The target is a DUF3006 domain-containing protein.

Target sequence: MVSDGTYTAVVDRFEGELAVLLLEADGETVDELVLDGEELPEAGRHVDAVLTVTLVDGETQEFAYEVDQTETRSERAQRRFDSLSQRLPTDEDGSDST

Starting nanobody, numbered sequentially along the chain: QVQLQESGGGLVQAGGSLRLSCAVSGITITNYNMYWYRQAPGKQRELVAIIHSSGKPGYADSAKGRFTISRDNTKNTVYLQMDNLKPEDTAVYYCNAKRPFLSYWGQGTQVTVSS

The two are predicted to dock like this:
Amino acid sequence: MVSDGTYTAVVDRFEGELAVLLLEADGETVDELVLDGEELPEAGRHVDAVLTVTLVDGETQEFAYEVDQTETRSERAQRRFDSLSQRLPTDEDGSDST
Amino acid sequence: QVQLQESGGGLVQAGGSLRLSCAVSGITITNYNMYWYRQAPGKQRELVAIIHSSGKPGYADSAKGRFTISRDNTKNTVYLQMDNLKPEDTAVYYCNAKRPFLSYWGQGTQVTVSS
């Protein structure tokens, strides 16, 4: 059983009113959680939002939106895309970071 | 040993209703988030509804307004009331008990909605 503490969660997608989050430990996705999107802070109600989730007795208690981590991951993804696009003759892959 | 046993599936005409049950043993359902999922042939499994350990329900768009998740804690049983059923609701419906890093699944019950 995973002990109490704080974990990183990333919003993967929404299925109607429900948010699907990927829990991370040590940079790896280790679980998937589904909850009502209204339980998330309003700032974190978007795909790729990074949040800190607090677990107590195996239950999610609090979510905190991590603006710096969200921006850092977005910037990292943009740099990778820009590097790949420079090497391609066309934009057939599209751009998620623009 | 944890067991989730779904029942209540069957054949029903469009517009009809069914009530699915998930009888649970080996765990106490109020310690888990309880889910209904469904999977139609050739499709990915999709979330239908959740009842949180606190008792708060939630629904995917496909279920909202037509389906109601509930539980009876004294019977350790979760329900899915499905009203105004449509052919696209045809699927195997699965009960799932989940906490972070811990998941139990039932065997599924077939729901078939004829037009």

All structures and effects on binding described here are computed predictions rather than measurements.

## Candidate 1: G58R and P100V

Once G58R and P100V are made, the predicted interaction with the target is undermined. The changes put a long cation in the binder's CDR2 and remove a rigid proline from CDR3. Neither this candidate nor the starting nanobody can be placed reliably on the target, so contacts cannot explain the loss. The starting design remains the parent sequence.

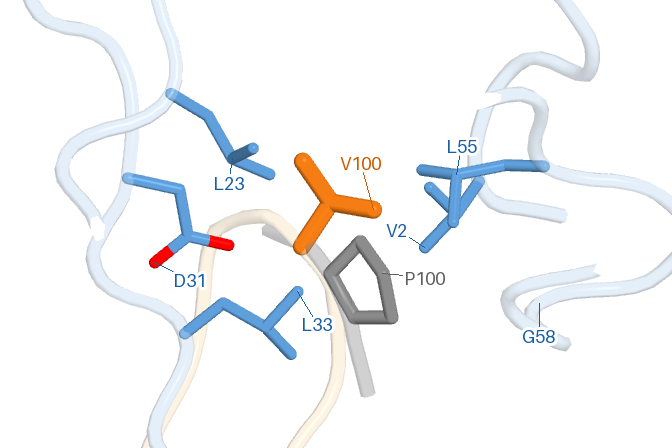
P100V near target Val2, Leu33 and Leu55, with the old side chain in gray, the new one in orange and target residues in blue. The close-ups each come from a single predicted structure, whose polar contacts are dashed; the description keeps to bonds found in a majority of the models.

## Candidate 2: Y59F and F101Y

The binder is changed by Y59F and F101Y, and what follows is an impairment of predicted binding. In effect, a hydroxyl leaves an aromatic ring in CDR2 and appears on one in CDR3. The binding mode stays uncertain, leaving the cause unknown, and both changes are dropped.

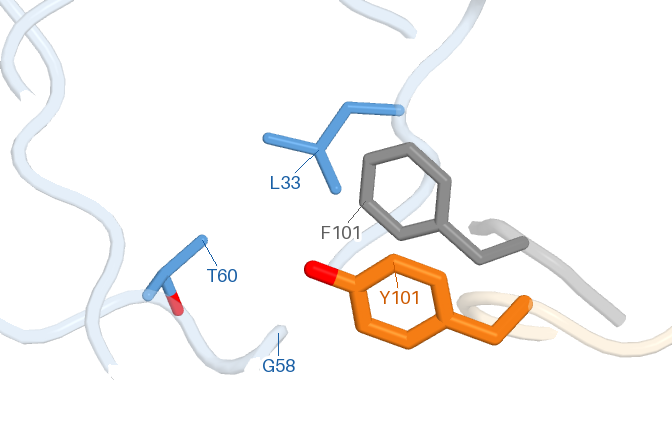
F101Y near target Leu33, Gly58 and Thr60, with the old binder laid onto the new pose.

## Candidate 3: P100V and F101N

Basically, P100V with F101N pushes computed binding downward. CDR3 gives up a backbone constraint and trades a large hydrophobic ring for a small polar amide. Either could matter, but there is no trustworthy complex to tell us. The parent sequence stays.

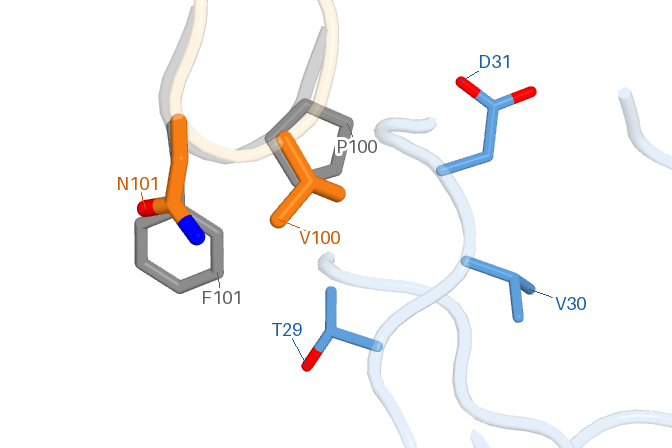
P100V and F101N near target Thr29, Val30 and Asp31, with the old binder laid onto the new pose.

## Candidate 4: K56N and P100S

After K56N and P100S, the binder is expected to bind more loosely. CDR2 loses a positive charge, which might be unhelpful against such an acidic target, and CDR3 becomes more flexible. No dependable contacts support either explanation. Neither change is kept.

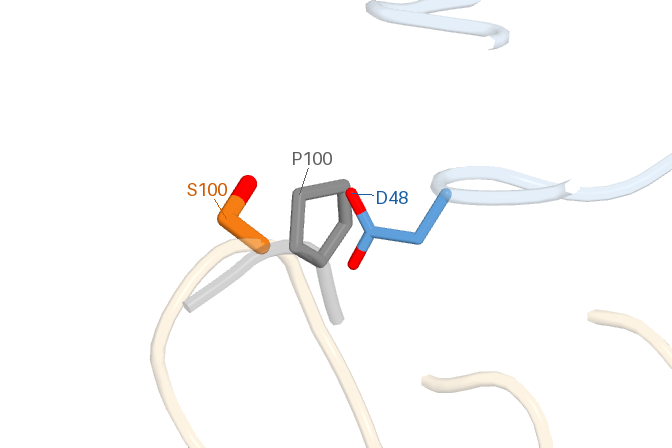
P100S near target Asp48, with the old binder laid onto the new pose.

## Candidate 5: P57T and R99S

The pairing of P57T and R99S is unfavorable for predicted binding. Again a proline and a positive charge go together, this time from CDR2 and CDR3 respectively. The placement on the target is still unresolved, so the loss has no structural explanation, and the parent sequence stands.

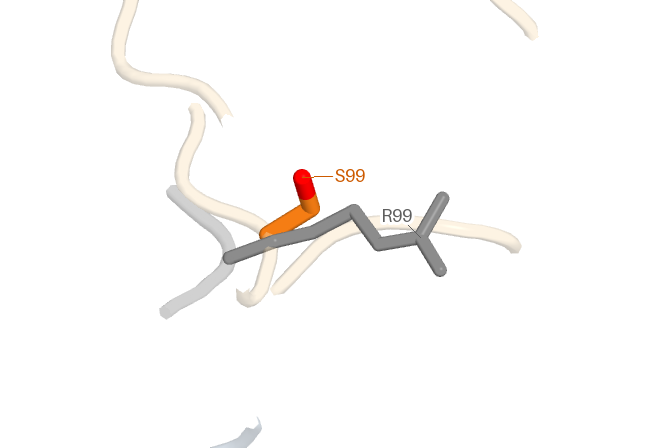
R99S with the old binder laid onto the new pose and no target residue close enough to draw.

## Candidate 6: I50L and R99K

Introduced into the binder, I50L and R99K leave the predicted affinity about the same. These conservative changes do come with a readable interface. In CDR2, Leu50 rests against target Leu18. In CDR3, Lys99 lies against target Gly58, hydrogen bonds to the Asp57 backbone and forms a salt bridge with Glu59. The contacts are chemically sensible but bring no clear gain, so the changes are not adopted.

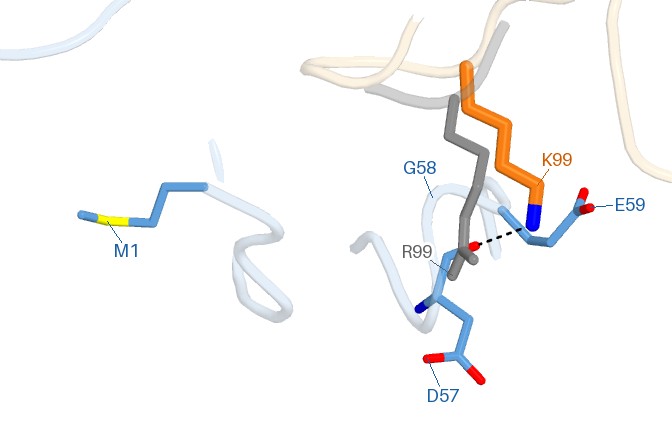
R99K beside target Asp57, Gly58 and Glu59.

## Candidate 7: H52W and S53K

Once H52W and S53K are made, the modelled interaction is greatly strengthened. Where the parent sequence has no settled binding mode, CDR2 now has a defined site. Binder Trp52 spreads across target Leu18, Val34, Leu35 and Asp36 and hydrogen bonds to the Val34 backbone. Binder Lys53 lies along target Glu59 and forms a salt bridge with it.

A broad ring suits this largely hydrophobic stretch of strand, and a cation suits the nearby acid. Both plausibly help, though their shares cannot be separated. This candidate becomes the parent sequence.

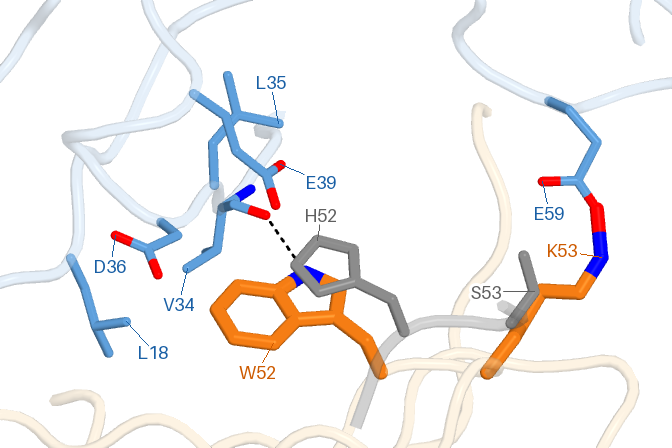
H52W and S53K with target Leu18, Val34, Leu35, Asp36 and Glu59.

## Candidate 8: K98H and L102Q

The binder is changed in CDR3 by K98H and L102Q, and predicted binding is enhanced. Binder Lys98 has a salt bridge with target Asp31 and a hydrogen bond to the Glu32 backbone, whereas His98 simply hydrogen bonds to Asp31. Binder Arg99 also loses its bond to the target's Asp57 backbone. Neither leucine nor glutamine at position 102 touches the target consistently.

The contacts do not account for the gain, a reminder that tallying bonds is a poor way to judge a design. Both changes enter the parent sequence.

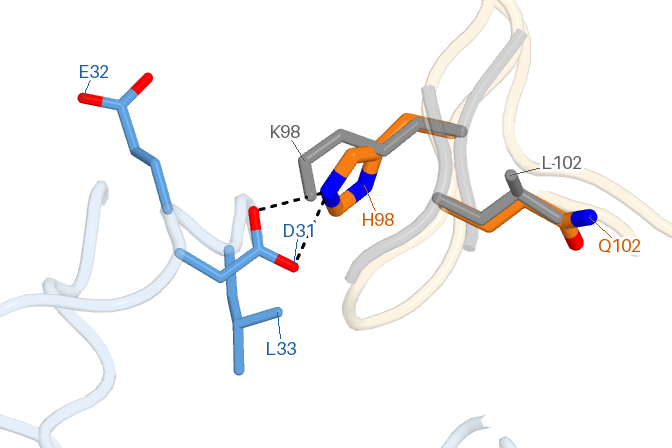
K98H and L102Q near target Asp31, Glu32 and Leu33.

## Candidate 9: P100T and F101W

Basically, P100T with F101W pushes predicted binding sharply downward. In the parent sequence, Pro100 leans on target Leu55, while Phe101 nestles among target Val2, Tyr7, Leu23, Val30, Asp31 and Leu55, its backbone hydrogen bonded to Asp31. The candidate can no longer be placed with confidence. Tryptophan may be too large for this hydrophobic patch, or threonine too polar beside it. Both are discarded.

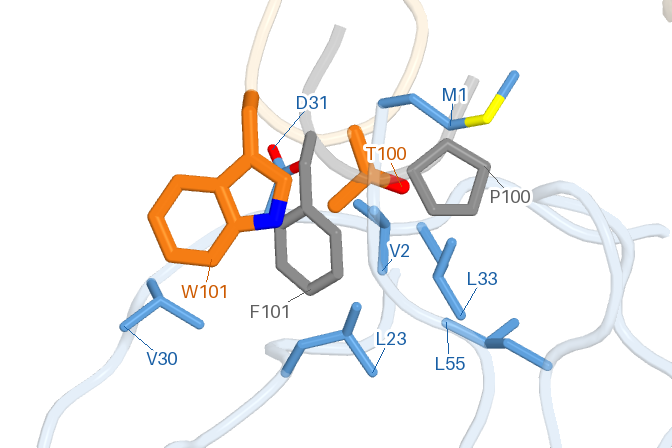
P100T and F101W among target Val2, Leu23, Val30, Asp31 and Leu55.

## Candidate 10: G58L and H98V

After G58L and H98V, the binder is expected to bind far more loosely, and its position on the target becomes uncertain. Binder Gly58 only grazes target Leu18, so leucine adds bulk at the margin of the site. Valine's side chain cannot reproduce the hydrogen bond from His98 to target Asp31. Losing that polar partner is a plausible cause, but the two changes are confounded. The parent sequence is retained.

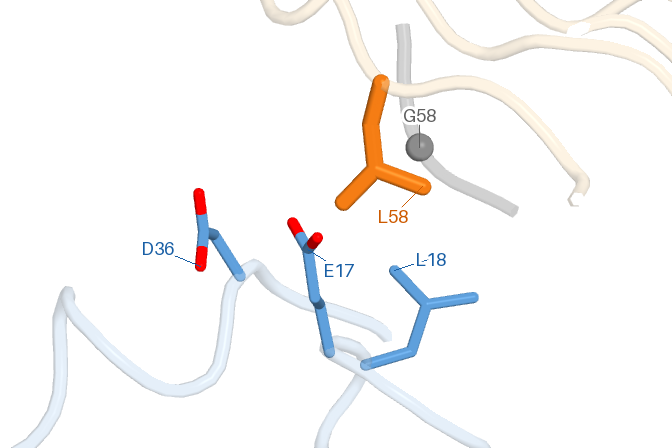
G58L near target Glu17, Leu18 and Asp36.

## Candidate 11: W52K and P100Q

Together, W52K and P100Q are strongly unfavorable for predicted binding, and no reliable complex remains. The binder loses the Trp52 ring that covers target Leu18 and Val34 to Asp36, along with the proline against Leu55. Both replacements are flexible and polar, probably a poor match for these hydrophobic surfaces despite the target's negative charge. Neither is carried forward.

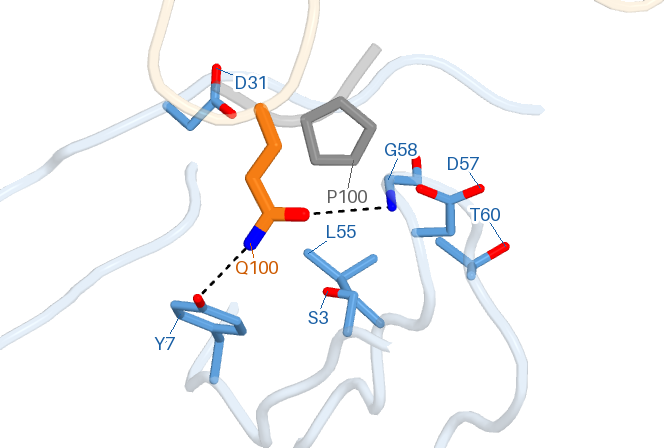
P100Q near target Tyr7, Leu55, Asp57 and Gly58.

## Candidate 12: K53V and K56N

Introduced into CDR2, K53V and K56N compromise the computed affinity. Binder Lys53 and Lys56 form salt bridges with target Glu59 and Asp36 respectively, and neither neutral replacement keeps a lasting contact. Binder Trp52 also loses its packing against target Val34, while framework Leu47 picks up target Glu15. The result suggests that at least one of these charge pairs is useful, and both lysines stay.

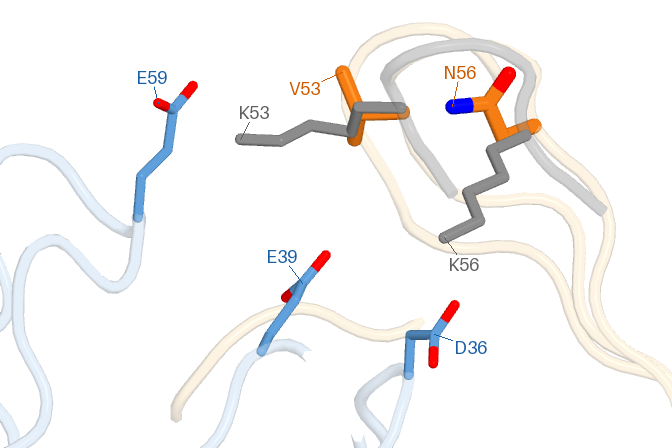
K53V and K56N near target Asp36, Glu39 and Glu59.

## Candidate 13: Y35G and Y59M

Once Y35G and Y59M are made, the predicted interaction is roughly preserved. Binder Tyr35, in CDR1, lies against target Val34, a contact that glycine gives up. Met59 brushes target Glu15 and Leu18 as lightly as Tyr59 does. Neither tyrosine appears essential, but with no gain the parent sequence is unchanged.

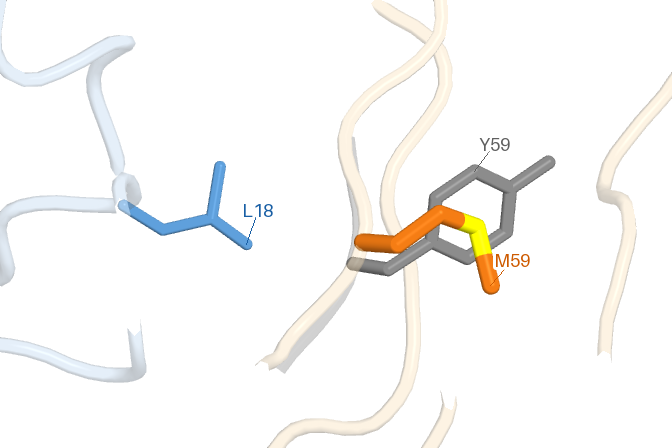
Y59M near target Leu18.

## Candidate 14: Y35S and F101M

The binder is changed by Y35S and F101M, and what follows is an enhancement of modelled binding. Ser35 lacks the tyrosine's contact with target Val34. Met101 no longer reaches target Leu55, but keeps Val2, Tyr7, Leu23, Val30 and Asp31, including the backbone hydrogen bond. Nearby, binder His98 now presses against Asp31, and binder Arg99 regains its bond to the Asp57 backbone.

Flexible methionine may let CDR3 settle more comfortably, although Ser35 could also contribute. This candidate is the new parent sequence.

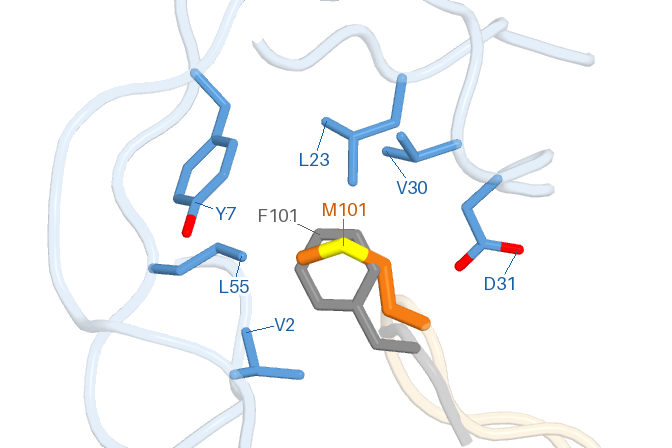
F101M with target Val2, Tyr7, Leu23, Val30, Asp31 and Leu55.

## Candidate 15: W52Y and M101F

Basically, W52Y with M101F pushes expected binding downward. Binder Tyr52 keeps the packing against target Leu35 but not against Leu18, Val34 or Asp36, and its hydrogen bond goes to the backbone of Asp36 instead of Val34. Phe101 recovers target Leu55, yet the pair still falls short. Reduced coverage at position 52, undoing the methionine, or both may be responsible. Trp52 and Met101 are kept.

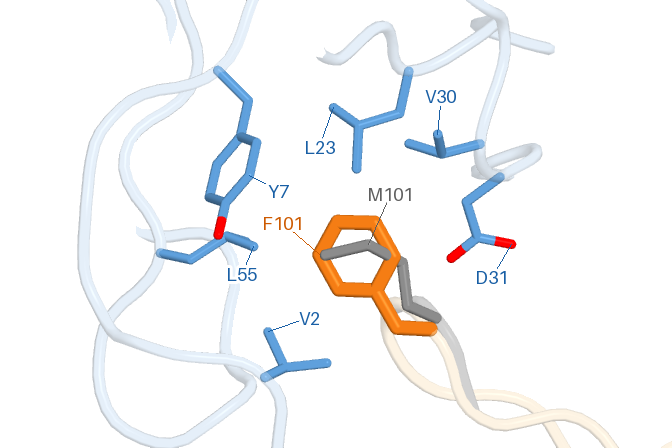
M101F with target Val2, Tyr7, Leu23, Val30, Asp31 and Leu55.

## Candidate 16: W52F and P100I

After W52F and P100I, the binder is predicted to bind much as before. Phe52 holds on to target Leu18, Leu35 and Asp36 but loses Val34 and the hydrogen bond. Ile100 touches target Val2 and Leu55, where Pro100 touches Leu33, Leu55 and Gly58. Binder Leu47, Arg99 and Met101 also lose contacts with target Leu18, Asp57 and Tyr7 respectively.

That these losses cost so little suggests that hydrophobic character at positions 52 and 100 matters more than the exact contacts. The parent sequence remains.

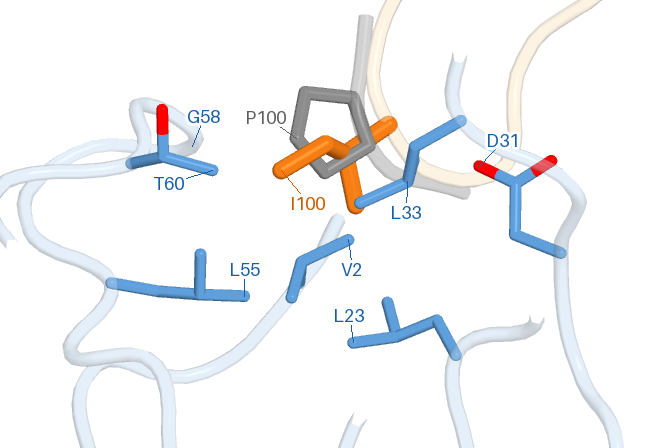
P100I near target Val2, Leu33, Leu55 and Gly58.

## Candidate 17: G58F and Y59H

The combination of G58F and Y59H is unfavorable for computed binding. Phe58 makes fuller contact than glycine, lying against target Glu17 and Leu18, while His59 loses the tyrosine's faint contacts. Binder Arg99 gains target Gly58, but binder Leu47 loses target Leu18 and Val34, and Ile50 loses Leu18. The new ring may displace existing packing rather than add to it. Both changes are rejected.

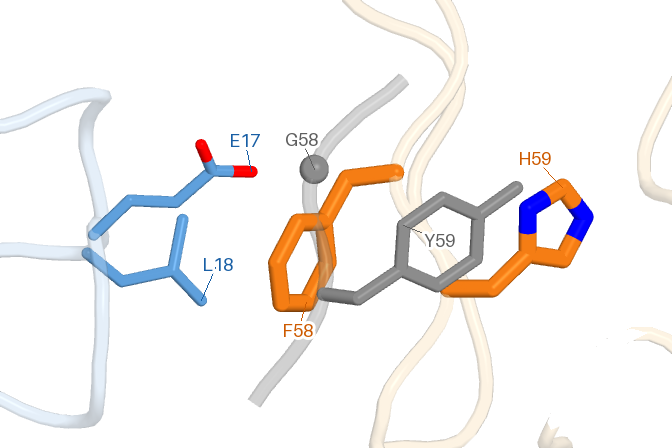
G58F and Y59H near target Glu17 and Leu18.

## The resulting design

Candidate 14 is the best overall, carrying Y35S, H52W, S53K, K98H, F101M and L102Q. It has a confidently modelled interface and is predicted to bind far better than the starting nanobody.

Final sequence: QVQLQESGGGLVQAGGSLRLSCAVSGITITNYNMSWYRQAPGKQRELVAIIWKSGKPGYADSAKGRFTISRDNTKNTVYLQMDNLKPEDTAVYYCNAHRPMQSYWGQGTQVTVSS

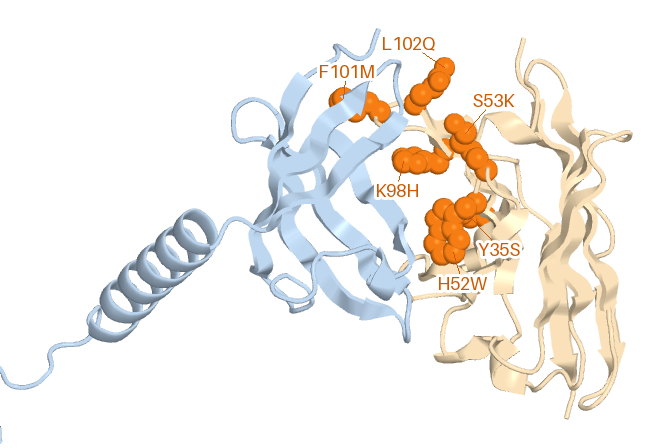
The whole final complex, with the target in pale blue, the binder in pale orange and side chains that differ from the start as orange spheres.

## What this target wants

The predictions favor covering two hydrophobic areas. Around target Leu18, Val34 and Leu35, they favor a large hydrophobic ring at binder position 52, supported by Leu47 and Ile50. Tryptophan serves well, and phenylalanine is tolerated alongside Ile100. Around target Val2, Tyr7, Leu23, Val30 and Leu55, they favor methionine at binder position 101, with proline or possibly isoleucine at 100.

Polar partners complete the modelled interface. Binder Lys53 and Arg99 pair with target Glu59, Lys56 with Asp36, and framework Lys64 with Glu17. Binder His98 hydrogen bonds to target Asp31 and the Glu32 backbone. Binder positions 35 and 102 need no direct contact.

The predictions argue against neutralizing both Lys53 and Lys56, adding bulk at Gly58, or placing lysine or tyrosine at 52, valine at 98, polar residues at 100 or tryptophan at 101. Every change is tested with a partner, so these cautions are inferences from combinations.